# Editing a minibinder against a hemerythrin-like protein

The target was the hemerythrin-like domain-containing protein from Alcaligenaceae.

Target sequence: MEHQQSVQPDSAHWKQAPVAELVDFIVNRFHSGHREQLPELIRDARRVEYVHAGQPRCPVGLTEALEDFYQELESHMTKEERVLFPLLVVGRERDARMPISVMRFEHAYHADSLKAIQDLTGGVEPPAHACATWRRLYTNLQRFSQELGRHIQLENEVLFFNASQEAEGAHDA

Starting minibinder: MSFEEAREILRAELRPLIERIARRFGDEDNPETVAILEFLVDEVIGAIERVDDARSERRARRRLERLERFVERWERRR

Computed backbone of the complex, before any changes:
Amino acid sequence: MEHQQSVQPDSAHWKQAPVAELVDFIVNRFHSGHREQLPELIRDARRVEYVHAGQPRCPVGLTEALEDFYQELESHMTKEERVLFPLLVVGRERDARMPISVMRFEHAYHADSLKAIQDLTGGVEPPAHACATWRRLYTNLQRFSQELGRHIQLENEVLFFNASQEAEGAHDA
Amino acid sequence: MSFEEAREILRAELRPLIERIARRFGDEDNPETVAILEFLVDEVIGAIERVDDARSERRARRRLERLERFVERWERRR
């Protein structure tokens, strides 16, 4: 079954897996996926806004919101890949405390960006007159939003949580 | 107001924030902490220097406000 990409692994599995395996999973499953998804979302949003300009429920501003979000998410993932994840892979959890704090802080703003997308698209529900591209855009926005939510949850609740516990509790007694 | 004036206002608001970061972390030995803070500041500087319309001005202000909130949250952890 090929469902590893479409079904989030059990949290208990990742809590006990080597950190390097979890980091590899996050980078290959989510970071790579988002980098592939967002350019396509932006292209489809631009087409929908152009073709349906002036029509009811046209998601005016969606292209701009997605472009801004892609820029922010790319910067976020770069900070994780170049600074934070190398620390975690080599077991330097105390040095990772500030990077983790920054990443958790930025995750809250990613949630705000997803909320803005929901507002612009009326809950990502296509109108009855939506063309095939418009329907595909909203289907793909829903998938992206769900995957980003799972991505953030796995980082906050497993990767960062475990790293914070190691930083506090790894001392000799 | 011209966009150069908008950039000047945003630079003036960023400057004391950089000074607060420097005071809080001026003797920090951890190069990864320094690197992540530099990423944050550089992101705001870049957004300010790219201001050339109302959209880019709003983006720069949002990022400046976000950095300020992070610093305030961190300062409260004492």
């Amino acid at each position: 079954m090929e469902h590893q990409q479409s079904v989030q692994p059990d949290s208990a599995h990742w809590k006990q897996a080597p950190v390097a395996e979890l980091v590899d999973f996050i980078v290959n499953r989510f970071h790579s996926g988002h980098r592939e998804q967002l350019p396509e979302l932006i292209r489809d949003a631009r087409r929908v806004e152009y073709v349906h300009a002036g029509q009811p429920r046209c998601p005016v501003g969606l292209t701009e919101a997605l472009e801004d979000f892609y820029q922010e998410l790319e910067s976020h993932m770069t900070k994780e890949e170049r600074v934070l994840f190398p620390l975690l892979v080599v077991g330097r959890e105390r040095d990772a405390r500030m990077p983790i704090s920054v990443m958790r802080f930025e995750h809250a703003y990613h949630a705000d960006s997803l909320k803005a997308i929901q507002d612009l698209t009326g809950g990502v529900e296509p109108p009855a007159h939506a063309c095939a591209t418009w329907r595909r855009l909203y289907t793909n926005l829903q998938r992206f939003s769900q995957e980003l939510g799972r991505h953030i949850q796995l980082e906050n609740e497993v990767l960062f949580f475990n790293a914070s516990q190691e930083a506090e509790g790894a001392h000799d007694a | 107001m011209s966009f150069e004036e908008a950039r000047e206002i945003l630079r003036a608001e960023l400057r004391p924030l950089i000074e607060r970061i420097a005071r809080r972390f001026g003797d920090e030995d951890n190069p990864e902490t320094v690197a992540i803070l530099e990423f944050l500041v550089d992101e705001v500087i870049g957004a300010i220097e790219r201001v050339d319309d109302a959209r880019s001005e709003r983006r720069a202000r949002r990022r400046l406000e976000r950095l300020e909130r992070f610093v305030e949250r961190w300062e409260r952890r004492r």

All structures and binding effects were predicted by computer, not measured.

## Isoleucine in place of Thr33, aspartate in place of Glu43, histidine in place of Arg66, alanine in place of Arg69

Together, these binder edits were predicted to diminish binding. In the binder's second helix, Ile33 still lay against target Met98, and Asp43 kept the salt bridge to target Lys79. In its third helix, His66 gave up a salt bridge to target Glu72, and Ala69 a hydrogen bond to target Tyr109. Both lost packing with target Phe105. No single edit could be blamed, and the starting sequence remained the working design.

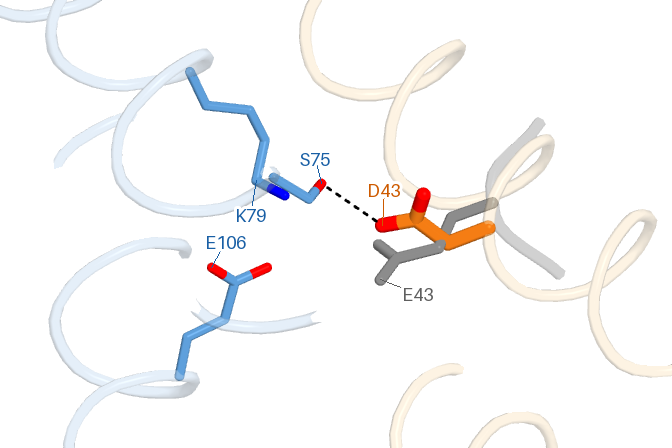
Aspartate in place of Glu43 near target Ser75, Lys79 and Glu106, with the old side chain gray, the new one orange and target residues blue. Only one of the repeated predictions is pictured each time, with dashes for its possible hydrogen bonds; the discussion ignores those that don't recur across predictions.

## Glutamate in place of Arg11

This candidate was predicted to bind more tightly and became the working design. Neither side chain, in the binder's first helix, made lasting contact with the target, so contacts did not explain the gain.

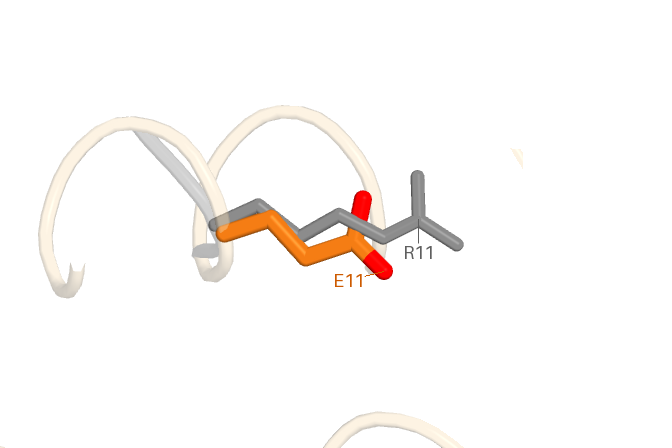
Glutamate in place of Arg11, with no target residue near enough to draw.

## Tyrosine in place of Phe70 and of Arg73

Predicted binding weakened, and the pair was dropped. In the binder's third helix, Tyr70 retained phenylalanine's contacts with target Met98, Val102 and Phe105 and added a hydrogen bond to target Ser101. Tyr73 met target Phe105, as arginine had. A hydroxyl may cost more to bury than its hydrogen bond repays, although the two edits were not separated.

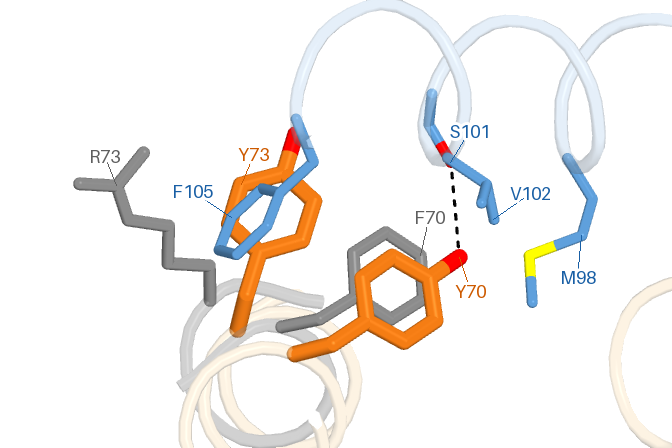
Tyrosines in place of Phe70 and Arg73, beside target Met98, Ser101, Val102 and Phe105.

## Alanine in place of Glu43

This edit was predicted to diminish binding sharply and was rejected. From the binder's second helix, Glu43 had formed a hydrogen bond with target Ser75 and a salt bridge with target Lys79. Alanine could supply neither, and the candidate could not be placed reliably on the target. The carboxylate therefore appeared to be an anchor, despite the nearby negative charge of target Glu106.

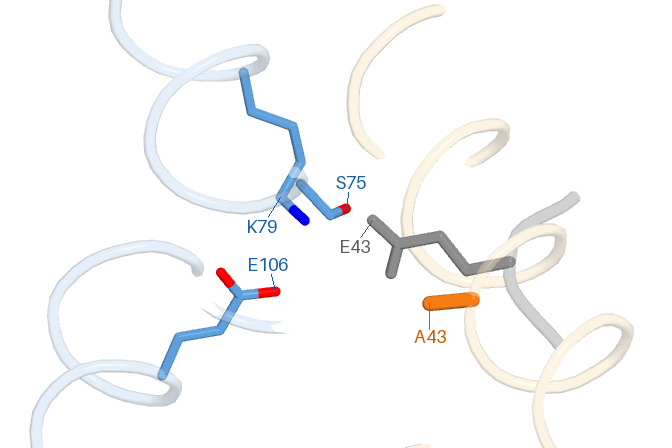
Alanine in place of Glu43, with target Ser75, Lys79 and Glu106.

## Asparagine in place of Asp27, tyrosine in place of Ile36

Predicted binding was essentially unchanged, so the working design stood. Binder position 27, in a loop, stayed clear of the target. In the second helix, Tyr36 kept isoleucine's contacts with target Val83, Pro99 and Val102 while trading target Lys79 for Met98. This largely nonpolar patch seemed to tolerate a ring.

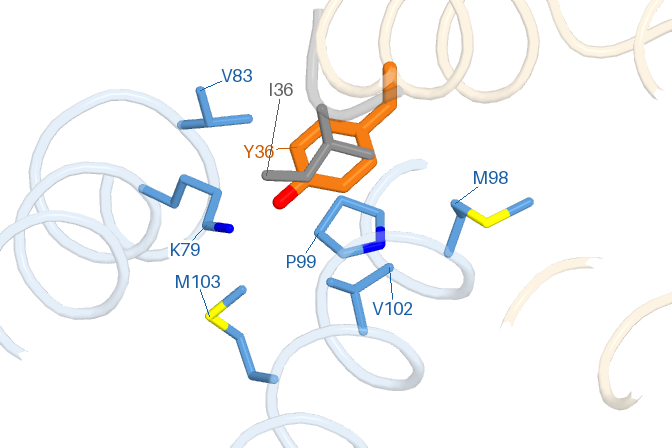
Tyrosine in place of Ile36, among target Lys79, Val83, Met98, Pro99 and Val102.

## Leucine in place of Glu32, asparagine in place of Leu40, isoleucine in place of Glu43, asparagine in place of Arg63

The candidate was predicted to bind far more weakly and was discarded. Its position on the target was too uncertain to read new contacts. Binder Glu32, Glu43 and Arg63 had formed salt bridges with target Arg92, Lys79 and Glu72, respectively, and binder Leu40 had rested on target Val102. Losing Glu43 might alone have sufficed, given the alanine result.

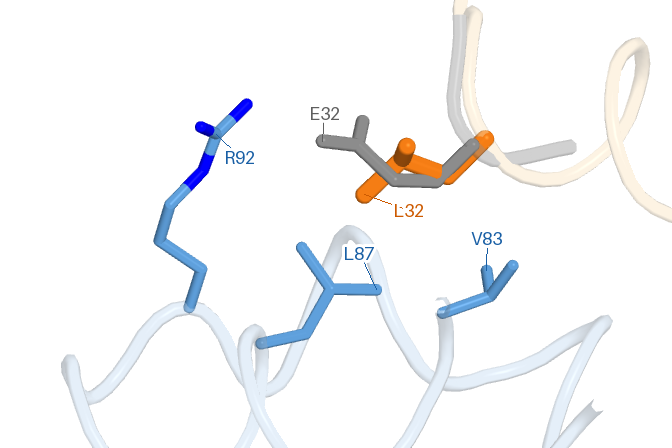
Leucine in place of Glu32, with target Val83, Leu87 and Arg92.

## Glutamate in place of Arg63

A large drop in binding was predicted, and arginine stayed. In the binder's third helix, Arg63 had paired with target Glu72, whereas glutamate set one negative charge beside another. Exchanging attraction for repulsion along this acidic stretch of the target was the likely cause.

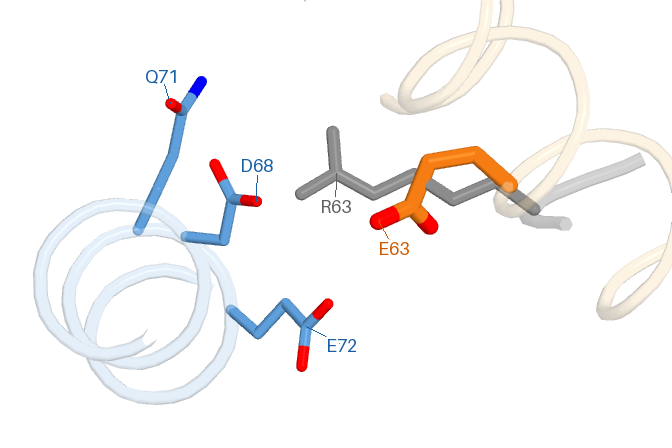
Glutamate in place of Arg63, near target Asp68, Gln71 and Glu72.

## Asparagine in place of Ala47, alanine in place of Arg69

These edits were predicted to boost binding, and both entered the working design. Asn47, in the binder's second helix, just reached target Gln71, which alanine had not. Ala69 only grazed target Phe105 and Tyr109, where arginine had touched both and hydrogen-bonded to the tyrosine. The contacts did not account for the gain, but Arg69 seemed dispensable.

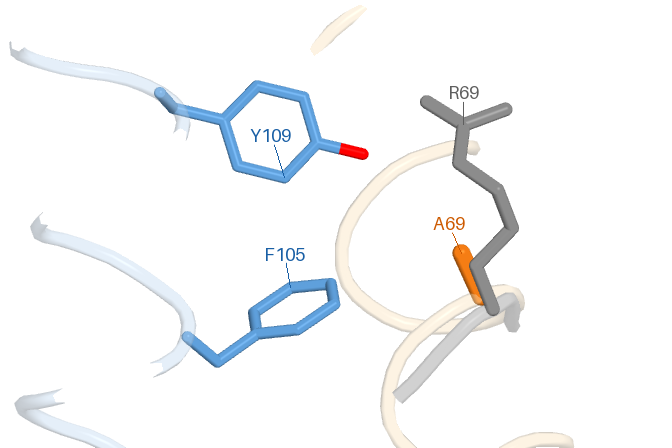
Alanine in place of Arg69, beside target Phe105 and Tyr109.

## Glutamine in place of Arg55

The edit left predicted binding about level and was not adopted. From the binder's third helix, Arg55 had formed salt bridges with target Glu67 and Asp68 and a hydrogen bond to the backbone of target Glu64. Glutamine still leaned on Glu64 and hydrogen-bonded to Asp68. A neutral donor apparently served as well, perhaps because exposed salt bridges compete with water.

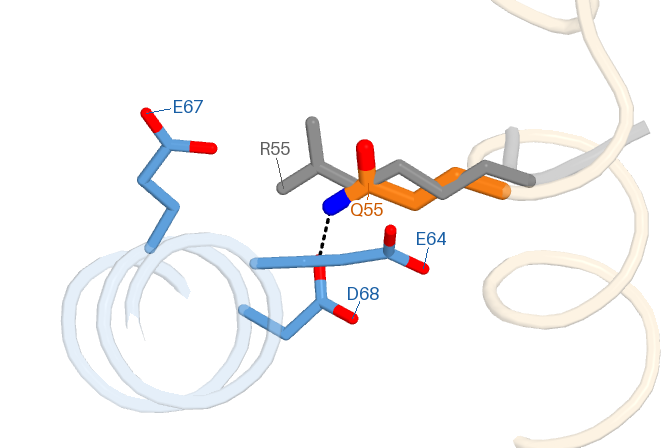
Glutamine in place of Arg55, facing target Glu64, Glu67 and Asp68.

## Arginine in place of Asn30, tyrosine in place of Trp74

This candidate was predicted to bind about as tightly as the working design, which was retained. In the binder's loop, Arg30 swapped a hydrogen bond to the backbone of target Asp95 for a salt bridge with that residue, but approached the positive target Arg94. In the third helix, Tyr74 held target Met98 and lost Ser101. Gains and losses may have cancelled.

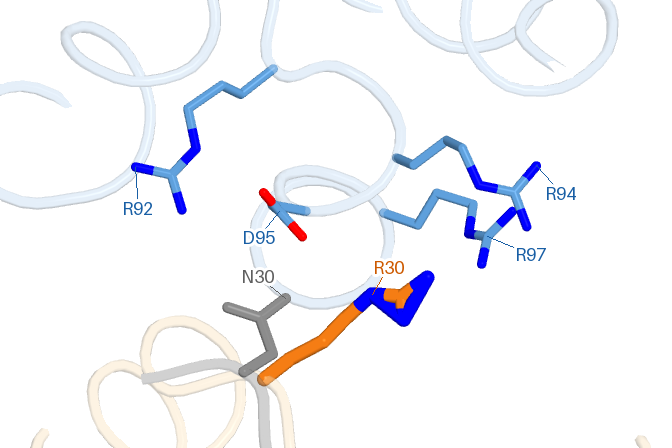
Arginine in place of Asn30, near target Arg92, Arg94, Asp95 and Arg97.

## Methionine in place of Ile36

No appreciable change in binding was predicted, and the binder kept isoleucine. Methionine preserved the contacts with target Lys79, Val83, Pro99 and Val102 and also reached target Met103. As with tyrosine, a different hydrophobic shape seemed to fit without adding an advantage.

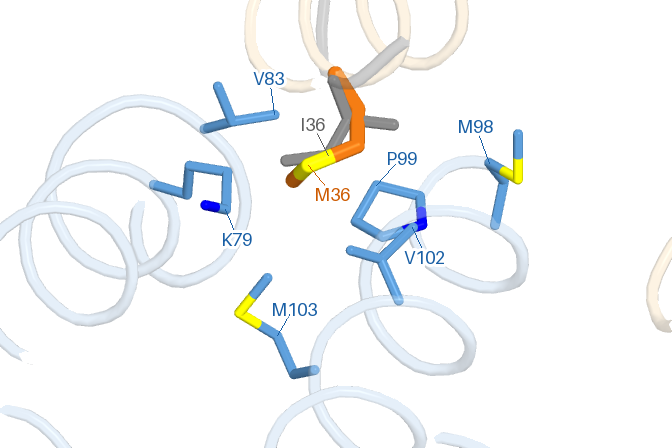
Methionine in place of Ile36, among target Lys79, Val83, Pro99, Val102 and Met103.

## Glutamate in place of Phe25, tyrosine in place of Glu32, methionine in place of Asn47, serine in place of Ala69

The combination was predicted to diminish binding and was set aside. In the binder's first helix, Glu25 merely brushed target Met98, which phenylalanine had covered. Tyr32 lay against target Leu87 and Arg92 but lost the salt bridge and the contact with target Val83. Met47 lost touch with target Gln71, while Ser69 changed little. Replacing a ring with a charge beside methionine was one plausible cost.

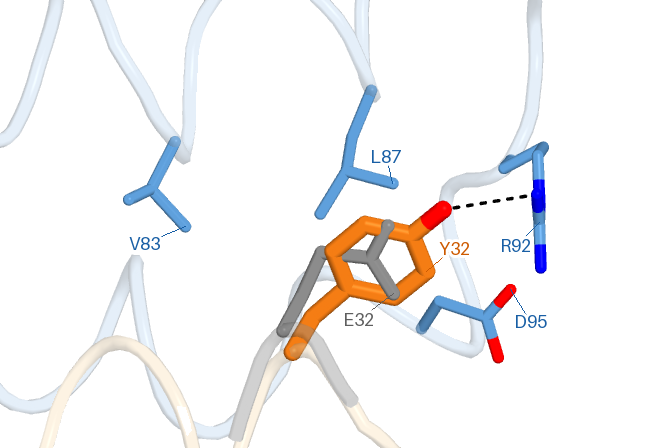
Tyrosine in place of Glu32, with target Val83, Leu87, Arg92 and Asp95.

## Aspartate in place of Arg55, leucine in place of Ala69, tryptophan in place of Phe70, tyrosine in place of Trp74

Much weaker binding was predicted, so none of these third-helix edits was kept. Binder Asp55 lost the salt bridges to target Glu67 and Asp68 and brought negative charge near target Glu64. Leu69 settled against target Phe105, Trp70 gained a hydrogen bond to target Ser101, and Tyr74 maintained tryptophan's contacts. Since glutamine had been tolerated at 55, repulsion was a reasonable suspect, though crowding at 70 was also possible.

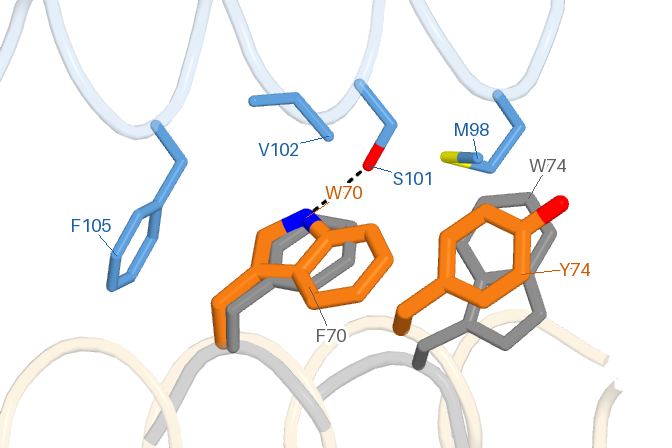
Tryptophan in place of Phe70 and tyrosine in place of Trp74, beside target Met98, Ser101, Val102 and Phe105.

## Glycine in place of Glu32, glutamine in place of Arg55, histidine in place of Arg66 and of Arg73

This candidate was predicted to bind far more tightly and became the working design. Glycine, early in the binder's second helix, gave up the salt bridge to target Arg92 but removed a negative charge near target Asp95. Binder Pro31, Ala35 and Ile36 gained contacts with target Asp95, Val83 and Met98, respectively, suggesting that the helix sat closer.

Binder Gln55 hydrogen-bonded to target Glu67 and Asp68. His66 stayed against target Tyr109 without the salt bridge to Glu72, and His73 stayed against target Phe105. Glutamine alone had made little difference earlier, which pointed toward the other edits or their combination.

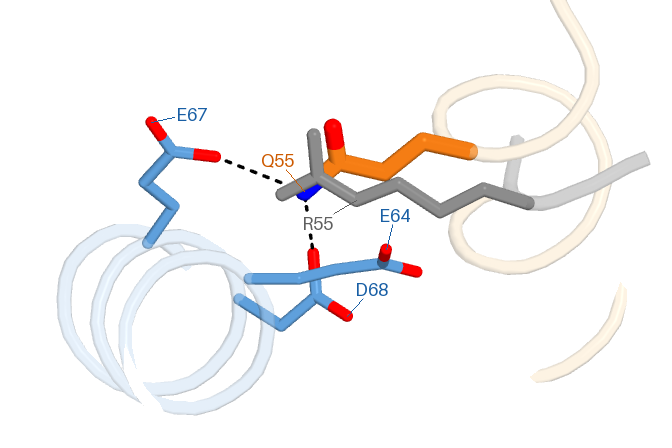
Glutamine in place of Arg55, with target Glu64, Glu67 and Asp68.

## Arginine in place of Gly32

The edit was predicted to diminish binding greatly, and glycine remained. Arginine reached target Leu87, but binder Pro31, Ala35 and Phe39 lost their respective contacts with target Asp95, Val83 and Arg82. A long side chain probably propped the helix away, and its positive charge may have been unwelcome near target Arg92.

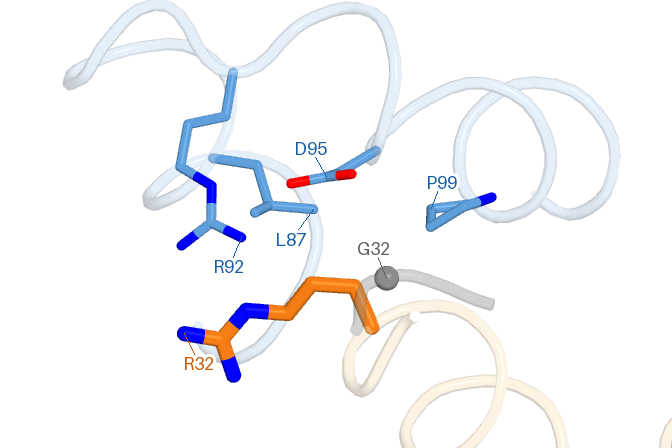
Arginine in place of Gly32, near target Leu87, Arg92, Asp95 and Pro99.

## Asparagine in place of Phe25, phenylalanine in place of Ala35, tryptophan in place of Phe39, serine in place of Arg50

Predicted binding fell steeply, and the working design was unchanged. Binder Asn25 scarcely reached target Met98. In the second helix, Phe35 lost alanine's contact with target Val83, while Trp39 added Val83 to its contacts with target Thr78, Lys79 and Arg82. Ser50 gave up a faint touch on target Gln71. Lost cover over Met98 and excess bulk near Val83 could both have contributed.

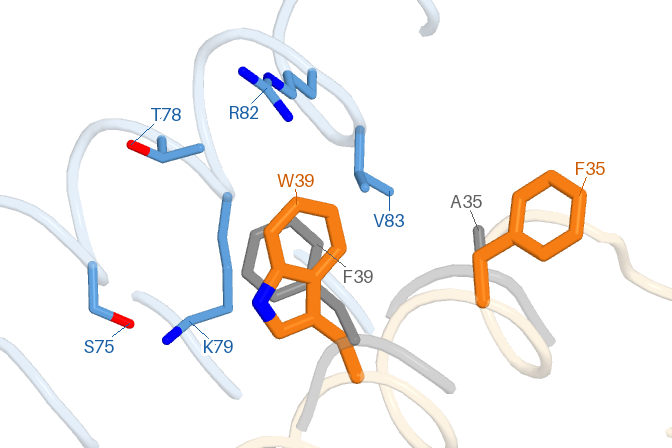
Tryptophan in place of Phe39 and phenylalanine in place of Ala35, with target Thr78, Lys79, Arg82 and Val83.

## Lysine in place of Gly32, histidine in place of Trp74

The candidate was predicted to bind more weakly and was not carried forward. Like arginine, binder Lys32 reached target Leu87 while Pro31 and Ala35 lost their contacts, again suggesting a need for close approach. Binder His74 kept target Met98 and hydrogen-bonded to Ser101 but lost Arg97, so it may have shared the responsibility.

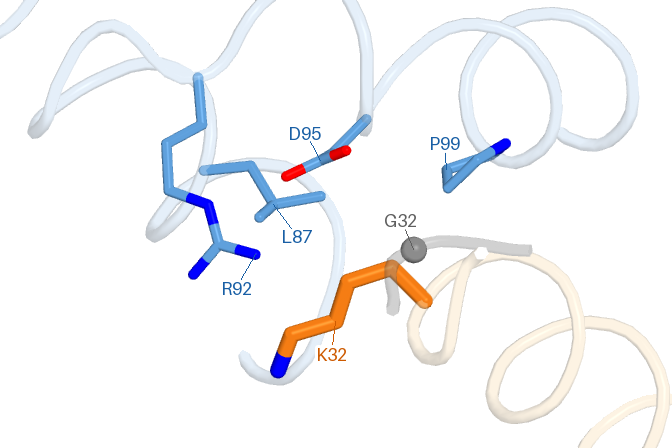
Lysine in place of Gly32, near target Leu87, Arg92, Asp95 and Pro99.

## The final design and what the target favors

The best design carried Glu11, Gly32, Asn47, Gln55, His66, Ala69 and His73. It had a confidently modelled interface and was predicted to bind far more tightly than the start.

Final minibinder: MSFEEAREILEAELRPLIERIARRFGDEDNPGTVAILEFLVDEVIGNIERVDDAQSERRARRRLEHLEAFVEHWERRR

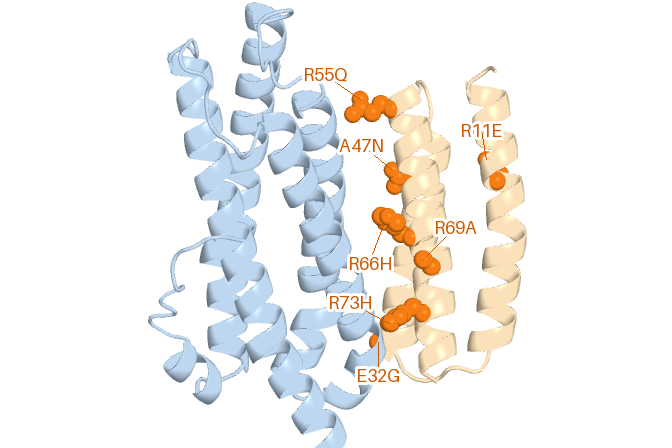
The final complex, with the target pale blue, the binder pale orange and side chains that differ from the start as orange spheres.

The predictions favored hydrophobic cover over target Val83, Met98, Pro99, Val102 and Phe105, supplied by binder Phe25, Ile36, Leu37, Leu40, Phe70 and Trp74. Position 36 accepted several shapes. Candidates that made position 25 polar or enlarged Phe70 fared worse, though always with other edits present. Glycine at 32, with a small neighbor at 35, appeared to let the second helix approach closely.

Among polar contacts, the predictions favored binder Glu43 opposite target Ser75 and Lys79, and positive or neutral donors facing target Glu64, Glu67, Asp68 and Glu72. Binder Arg58, Arg59 and Arg62 supplied salt bridges there, and glutamine sufficed at 55. Arg63 was worth keeping over glutamate, although it finally hydrogen-bonded to target Ser75. The changes to avoid were removing the carboxylate at 43, putting an acid at 63 or probably 55, and placing a long, positive side chain at 32.